Single edits to a nanobody against a bacterial rhodanese domain-containing protein

The target, a bacterial rhodanese domain-containing protein (possibly one domain of it): MEPTIICDELFMRLGDEDVLVLDCRDAMDWERFEIHIPGALRMTASEIARDLGMLPDDELIVLCGTTQDCADIRRICRVLRLRGRNAVCLAGGLHAWVTGGYPTERHARAPSHAHR

The starting nanobody, numbered sequentially along its chain: EVQLVESGGGLVQPGGSLRLSCAASGFLFFRAAMSWVRQAPGKGLEWIGRIDRDGTTNYNPSLKSLVTISRDNSKNTLYLQMNSLRAEDTATYYCARDKARRGPGTIGVEDLKYWGQGTTVTVSS

Predicted starting complex, target first:
Amino acid sequence: MEPTIICDELFMRLGDEDVLVLDCRDAMDWERFEIHIPGALRMTASEIARDLGMLPDDELIVLCGTTQDCADIRRICRVLRLRGRNAVCLAGGLHAWVTGGYPTERHARAPSHAHR
Amino acid sequence: EVQLVESGGGLVQPGGSLRLSCAASGFLFFRAAMSWVRQAPGKGLEWIGRIDRDGTTNYNPSLKSLVTISRDNSKNTLYLQMNSLRAEDTATYYCARDKARRGPGTIGVEDLKYWGQGTTVTVSS
Repeated sequence: MEPTIICDELFMRLGDEDVLVLDCRDAMDWERFEIHIPGALRMTASEIARDLGMLPDDELIVLCGTTQDCADIRRICRVLRLRGRNAVCLAGGLHAWVTGGYPTERHARAPSHAHR
Repeated sequence: EVQLVESGGGLVQPGGSLRLSCAASGFLFFRAAMSWVRQAPGKGLEWIGRIDRDGTTNYNPSLKSLVTISRDNSKNTLYLQMNSLRAEDTATYYCARDKARRGPGTIGVEDLKYWGQGTTVTVSS
């Protein structure tokens, strides 16, 4: 079973220089729900698997899916840990974060042609 | 794989200026702290300074007036600007990836993980 971090603990550690949150939602969920955990780096599970060597080996890596039950999140957490990364899954994913009332950021907009 | 490639070394006259570059690949450069180190002929390693991911710099006090470290995250490149060069600044200059977090007052090279091949600067008339 992959290790987890609960929302309260992640919230207390937001902004730490040795914590990296990866938003691993598939493209549909990412685009449909335009918020994320503050400071999160967008990387899908397939991007993580492809570019695993780029990820730090001296930071806590927190994987955020839509919910904890996504098999891709658990699988990529296991792969990262086998490759020497300190990876954990966010318990309950983004759903738990939002329903728990924790802070969020909106996605950066693509270059805007008509908006403020 | 982490790669760091220094460039910009060469022969320069005393009083001159030189900018060294360090091209980085294989890691998330924008999240990394980076350091410059030098080694004069026959001498040990001398830490020059560090730049954090947010651009905050810390320098070896003995070199602070001579050097400026900067970074361009869009080019994955670290820079060392050196001014008013003297013969004693002749050395091989290295860039290195630093650890994500240093304790207060930490100076030195023992926490540096990955090193470049170095670029040689010769200051001579």

All structures and effects on binding below were computed rather than measured, so treat them as plausible estimates.

1. For the arginine 31 to isoleucine variant, the predicted affinity declined. In the starting design, this CDR1 arginine lay against the target's Leu20 and formed a salt bridge with its Glu59. With isoleucine, the nanobody could not be placed reliably. Isoleucine can cover a leucine but cannot pair with a carboxylate, so the missing charge may have contributed.

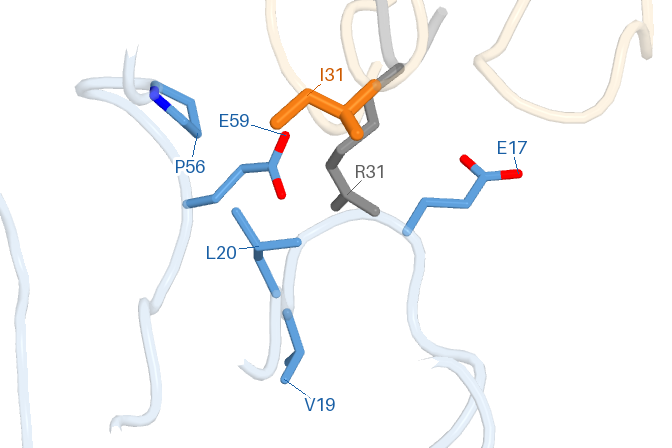
Arginine 31 to isoleucine, with the old side chain in gray, the new one in orange, and target residues including Leu20 and Glu59 in blue. The close-ups each come from a single predicted structure, whose polar contacts are dashed; only those that persist from model to model count as bonds in the text.

2. Introducing aspartate 98 to asparagine gave an improvement in predicted binding. Neither residue made steady contact with the target, but the surrounding CDR3 contacts changed. The binder's Ala100 now touched target Asp18, and the backbone of its Arg101 hydrogen-bonded with target Glu17, although its Arg97 lost a salt bridge to target Asp57. Removing a negative charge probably helped the loop settle against this acidic surface. The edit was carried forward.

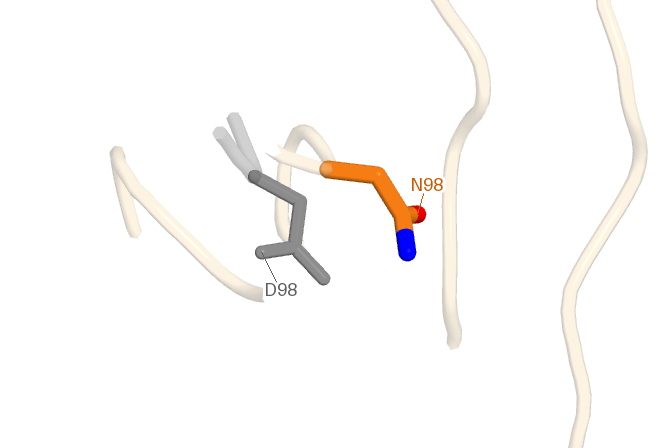
Aspartate 98 to asparagine, with no target residue close enough to be drawn.

3. In the leucine 28 to histidine variant, modelled recognition of the target was about equal to that of the best design so far. This CDR1 leucine rested on target Met54, and histidine reached target Leu41 as well. Perhaps the cost of burying a polar ring offset the added contact. Leucine stayed.

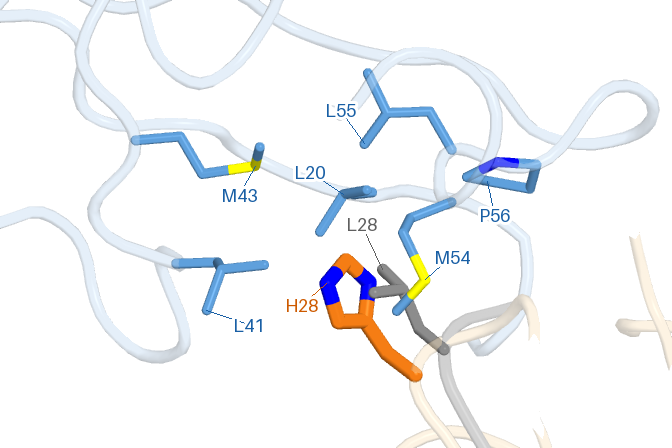
Leucine 28 to histidine, beside target residues including Leu41 and Met54.

4. Leucine 28 to tryptophan: a better predicted binder. Where leucine had met only Met54, the indole spread across the target's Leu20, Leu41, Met43, Met54, Leu55 and Pro56. A large, mostly nonpolar ring apparently filled this hydrophobic patch as neither leucine nor histidine could. Elsewhere, binder Arg97 regained its salt bridge to target Asp57, and binder Ala100 traded contact with target Glu17 for a backbone hydrogen bond to target Asp58. Binder Lys113 lost its salt bridge to that same Asp58. Tryptophan was kept alongside Asn98.

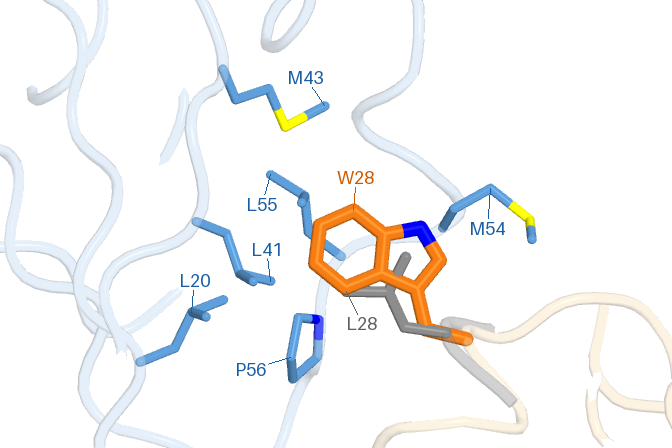
Leucine 28 to tryptophan, with target Leu20, Leu41, Met43, Met54, Leu55 and Pro56.

5. Alanine 100 to arginine appeared highly detrimental to predicted binding. This CDR3 alanine sat against the target's Asp18 and Glu59, with its backbone bonded to Asp58. Arginine formed salt bridges with Asp58 and Glu59, but the backbone hydrogen bond disappeared, as did a salt bridge from binder Arg102 to target Asp16. The long side chain probably unseated the loop despite its complementary charge.

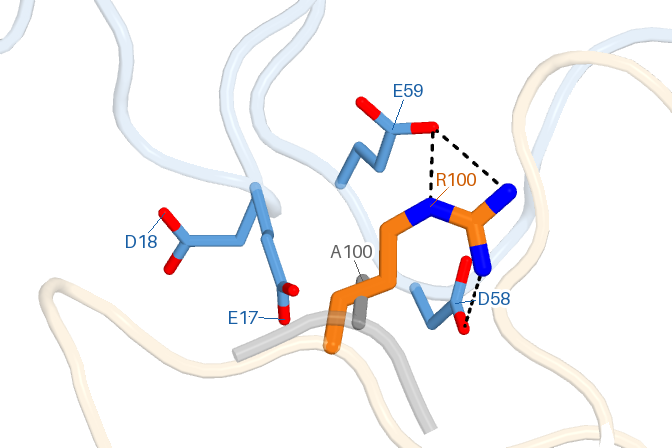
Alanine 100 to arginine, among target Glu17, Asp18, Asp58 and Glu59.

6. For the arginine 31 to lysine variant, the computed affinity fell sharply. Lysine preserved both the contact with target Leu20 and the salt bridge with target Glu59, but lacked arginine's hydrogen bond to the backbone of target Val19. This suggested that charge alone was insufficient, and that the branched guanidinium group mattered because it could serve several partners at once.

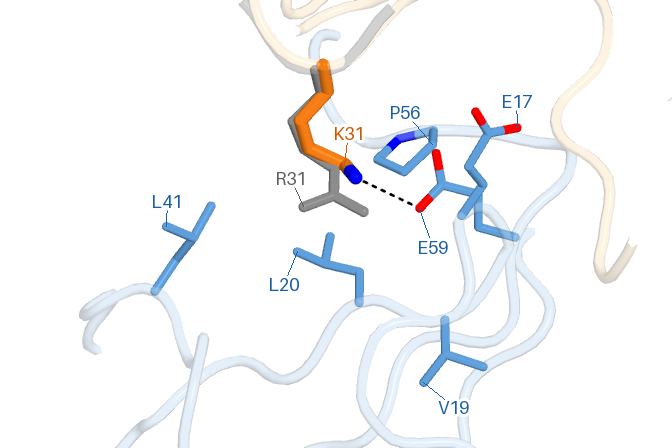
Arginine 31 to lysine, near target residues including Val19, Leu20 and Glu59.

7. Introducing arginine 102 to aspartate brought a decline in predicted binding. This CDR3 arginine had formed a salt bridge with target Asp16 while leaning on target Arg13, despite their shared charge. Aspartate gave up both contacts and put a negative charge near the target's Asp16 and Asp18, where repulsion likely added to the loss.

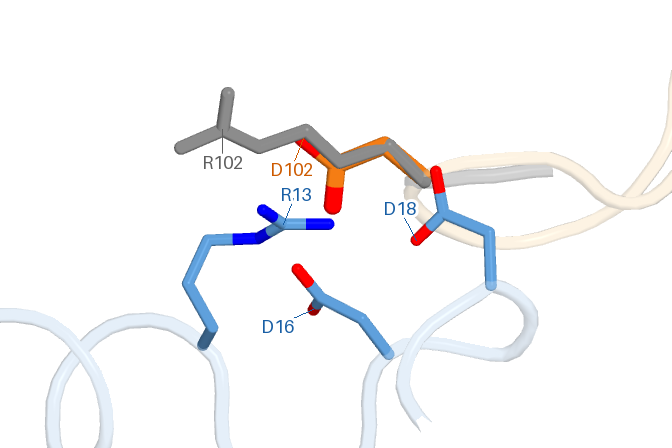
Arginine 102 to aspartate, with target Arg13, Asp16 and Asp18.

8. In the alanine 100 to leucine variant, modelled recognition was poorer than in the best design so far. Leucine added contact with the target's Glu17 and Asp58, and binder Lys113 recovered its salt bridge to the latter. However, the backbone hydrogen bond from position 100 was lost again, and nonpolar bulk among carboxylates was probably a poor substitute.

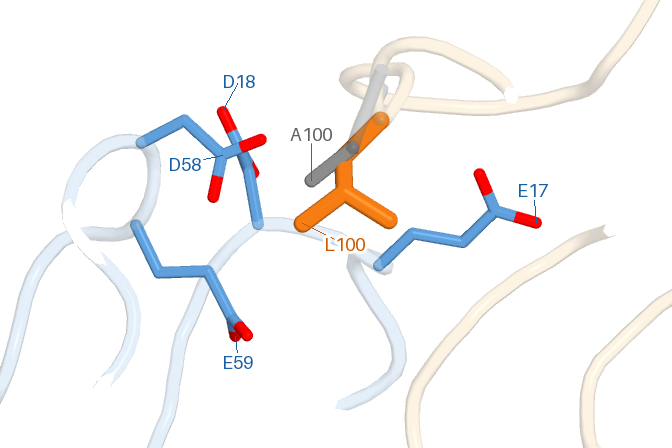
Alanine 100 to leucine, among target Glu17, Asp18, Asp58 and Glu59.

9. Alanine 100 to tyrosine: a worse predicted binder. Tyrosine touched the same acidic residues as leucine and likewise lost the backbone bond to target Asp58. The binder's Arg31 and Arg53 also lost their hydrogen bonds to the target backbone, and its Arg97 lost the bridge to target Asp57. With charged, aliphatic and aromatic replacements all faring worse, size was the likeliest common cause.

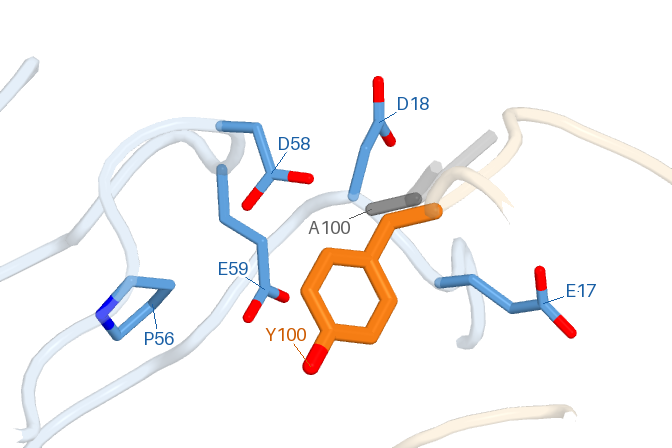
Alanine 100 to tyrosine, with target Glu17, Asp18, Pro56, Asp58 and Glu59.

10. For the arginine 31 to asparagine variant, the expected affinity dropped steeply. No dependable bound arrangement emerged, so there were no new contacts to inspect. Short, neutral asparagine presumably could not reproduce arginine's reach to the target's Val19 backbone, Leu20 and Glu59.

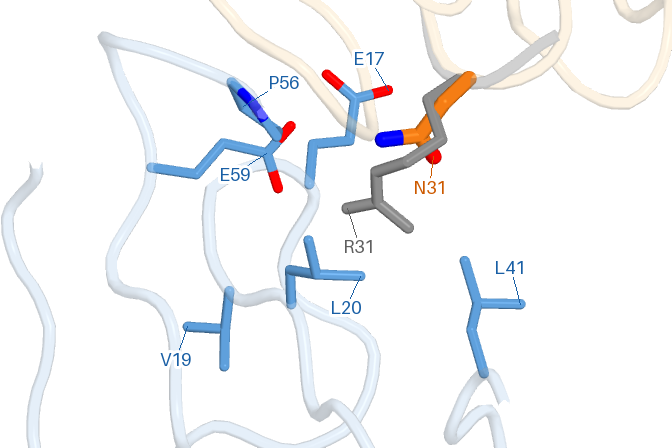
Arginine 31 to asparagine, overlaid on the earlier design's pose, with target residues including Val19, Leu20 and Glu59.

11. Introducing asparagine 58 to aspartate produced no real shift in predicted binding. Neither residue at this binder CDR2 position consistently touched the target, which may be why the extra negative charge was tolerated. The edit was not kept.

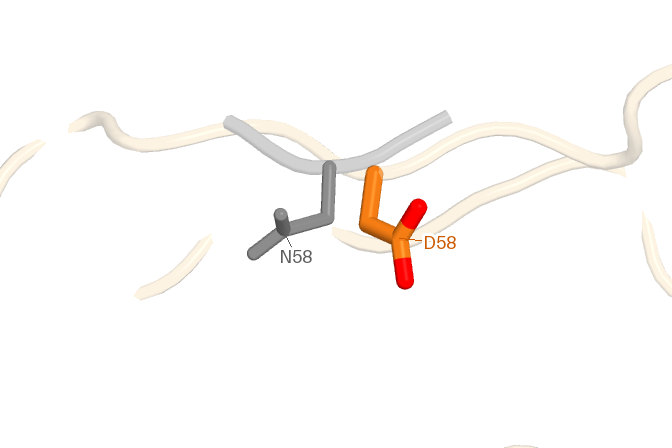
Asparagine 58 to aspartate, with no target residue near enough to show.

12. In the phenylalanine 27 to methionine variant, computed recognition roughly matched that of the best design so far. Both side chains at this CDR1 position only grazed target Met54. Binder Arg97 lost its salt bridge to target Asp57 without evident cost, suggesting that this pairing was dispensable here. Phenylalanine stayed.

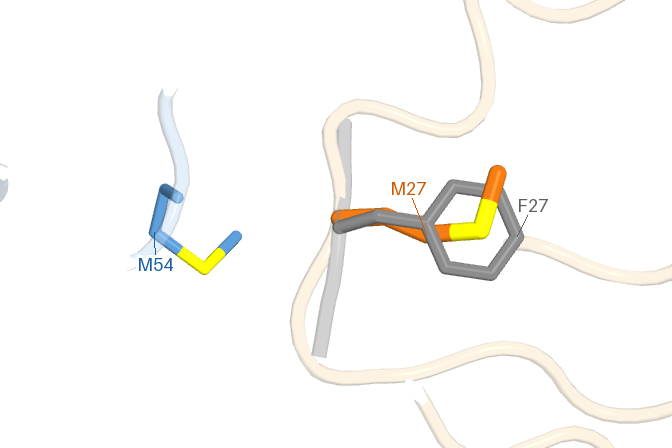
Phenylalanine 27 to methionine, beside target Met54.

13. Arginine 53 to tyrosine: a much worse predicted binder. This CDR2 arginine had lain along target Glu17 and hydrogen-bonded to its backbone. With tyrosine, the nanobody's position on the target became uncertain. A rigid, neutral ring probably could not replace a flexible, positive hydrogen bond donor beside an acidic loop.

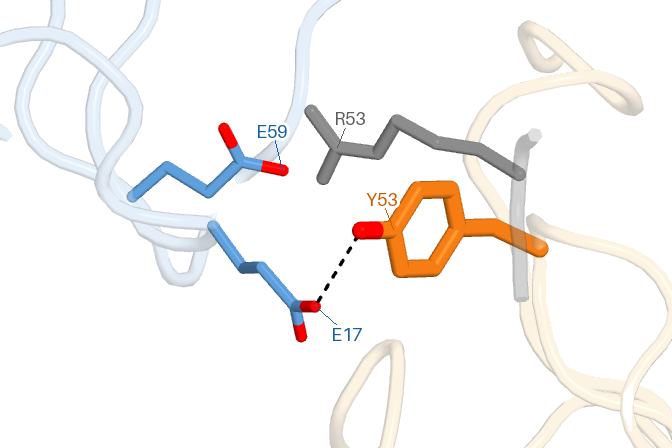
Arginine 53 to tyrosine, with target Glu17 and Glu59.

14. Aspartate 52 to lysine appeared inconsequential for predicted binding. This CDR2 aspartate sat near the similarly charged target Glu17, so reversing its charge might have helped. Lysine only brushed Glu17 and formed no salt bridge, however, and the original repulsion may have been weak. The edit was not carried forward.

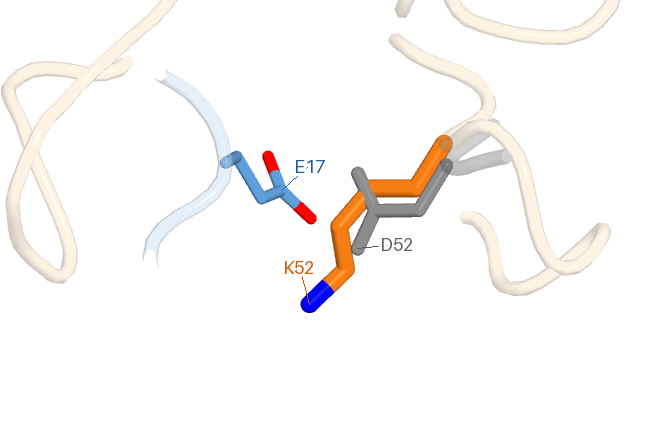
Aspartate 52 to lysine, beside target Glu17.

15. For the arginine 53 to tryptophan variant, the modelled affinity declined greatly. As with tyrosine, no trustworthy complex was obtained. Both aromatics can donate a hydrogen bond, so arginine's hold on target Glu17 seemed to depend on its charge, its shape or both.

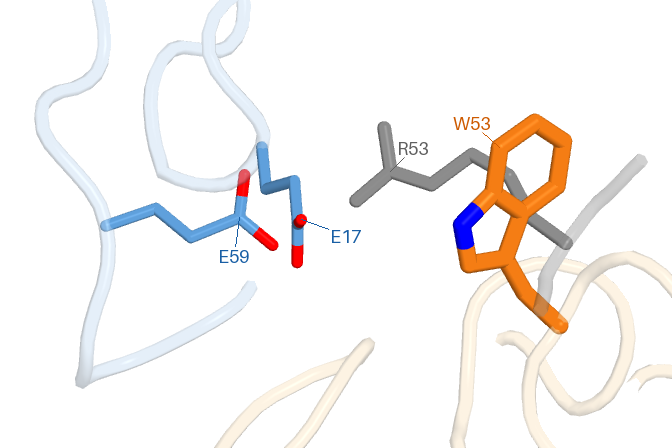
Arginine 53 to tryptophan, with target Glu17 and Glu59.

16. Introducing phenylalanine 27 to tryptophan led to weaker predicted binding. Like phenylalanine, the larger ring made only glancing contact with target Met54, unlike the well-packed binder Trp28 next door. The contacts did not explain the decline.

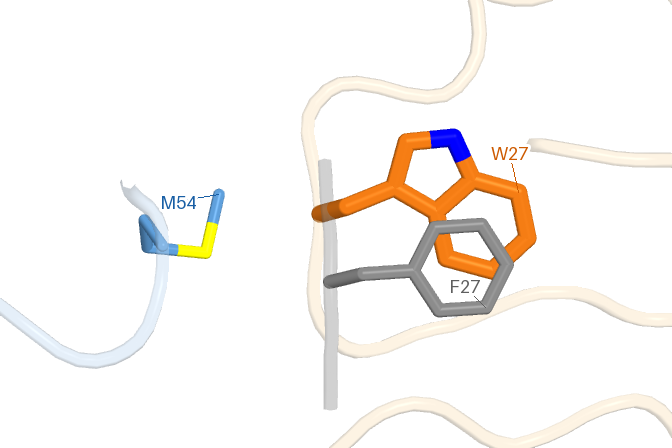
Phenylalanine 27 to tryptophan, beside target Met54.

17. In the lysine 113 to leucine variant, predicted recognition improved over the best design so far. This CDR3 lysine had formed a salt bridge with target Asp57, whereas leucine rested against target Asp58. Exposed salt bridges often contribute little, and binder Arg97 paired with both aspartates in this variant, so the lysine may have been redundant and the packing more useful. The edit was kept.

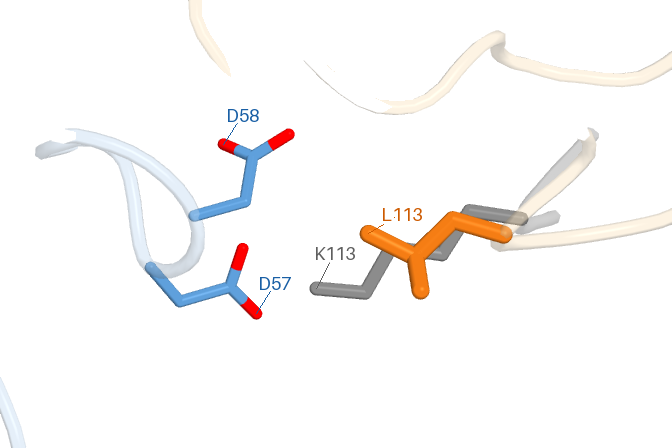
Lysine 113 to leucine, with target Asp57 and Asp58.

The best design overall combined aspartate 98 to asparagine, leucine 28 to tryptophan and lysine 113 to leucine. It was predicted to bind far better than the starting nanobody, with moderate confidence in the modelled interface.

Its sequence: EVQLVESGGGLVQPGGSLRLSCAASGFWFFRAAMSWVRQAPGKGLEWIGRIDRDGTTNYNPSLKSLVTISRDNSKNTLYLQMNSLRAEDTATYYCARNKARRGPGTIGVEDLLYWGQGTTVTVSS

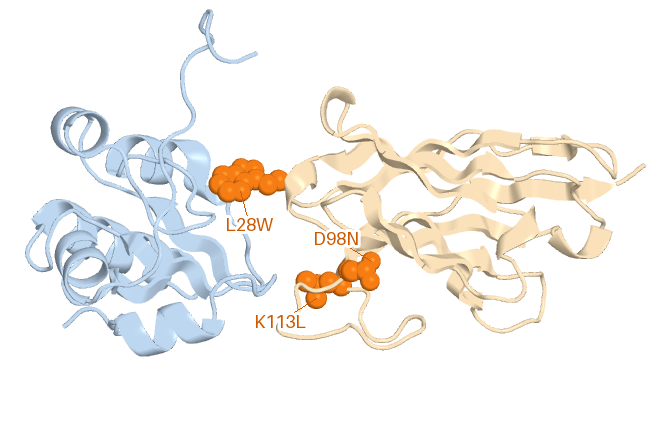
The whole final complex, with the target in pale blue, the binder in pale orange and the side chains that differ from the start as orange spheres.

Taken together, the predictions favored a binder that covered the target's hydrophobic patch and met its acidic loops with well-placed arginines. Binder position 28 did best with tryptophan, spanning the patch around target Leu20, Leu41 and Met54, with binder Phe30 also on Leu41. Arginine was preferred at binder position 31 for the target's Val19 backbone and Glu59, at 53 for its Glu17, and at 102 for its Asp16. The rest of CDR3 did best with neutral asparagine at 98, leucine at 113 and a small alanine at 100, whose backbone could bond to target Asp58.

The predictions argued against bulk at 100, aromatics at 53, tryptophan at 27, aspartate at 98 or 102, and every replacement tried at 31, even lysine. They also did not reward simply adding positive charge against this acidic surface: it changed little at 52 and cost a great deal at 100. Keeping the hydrogen bonds that involved backbone atoms seemed to matter more than collecting salt bridges.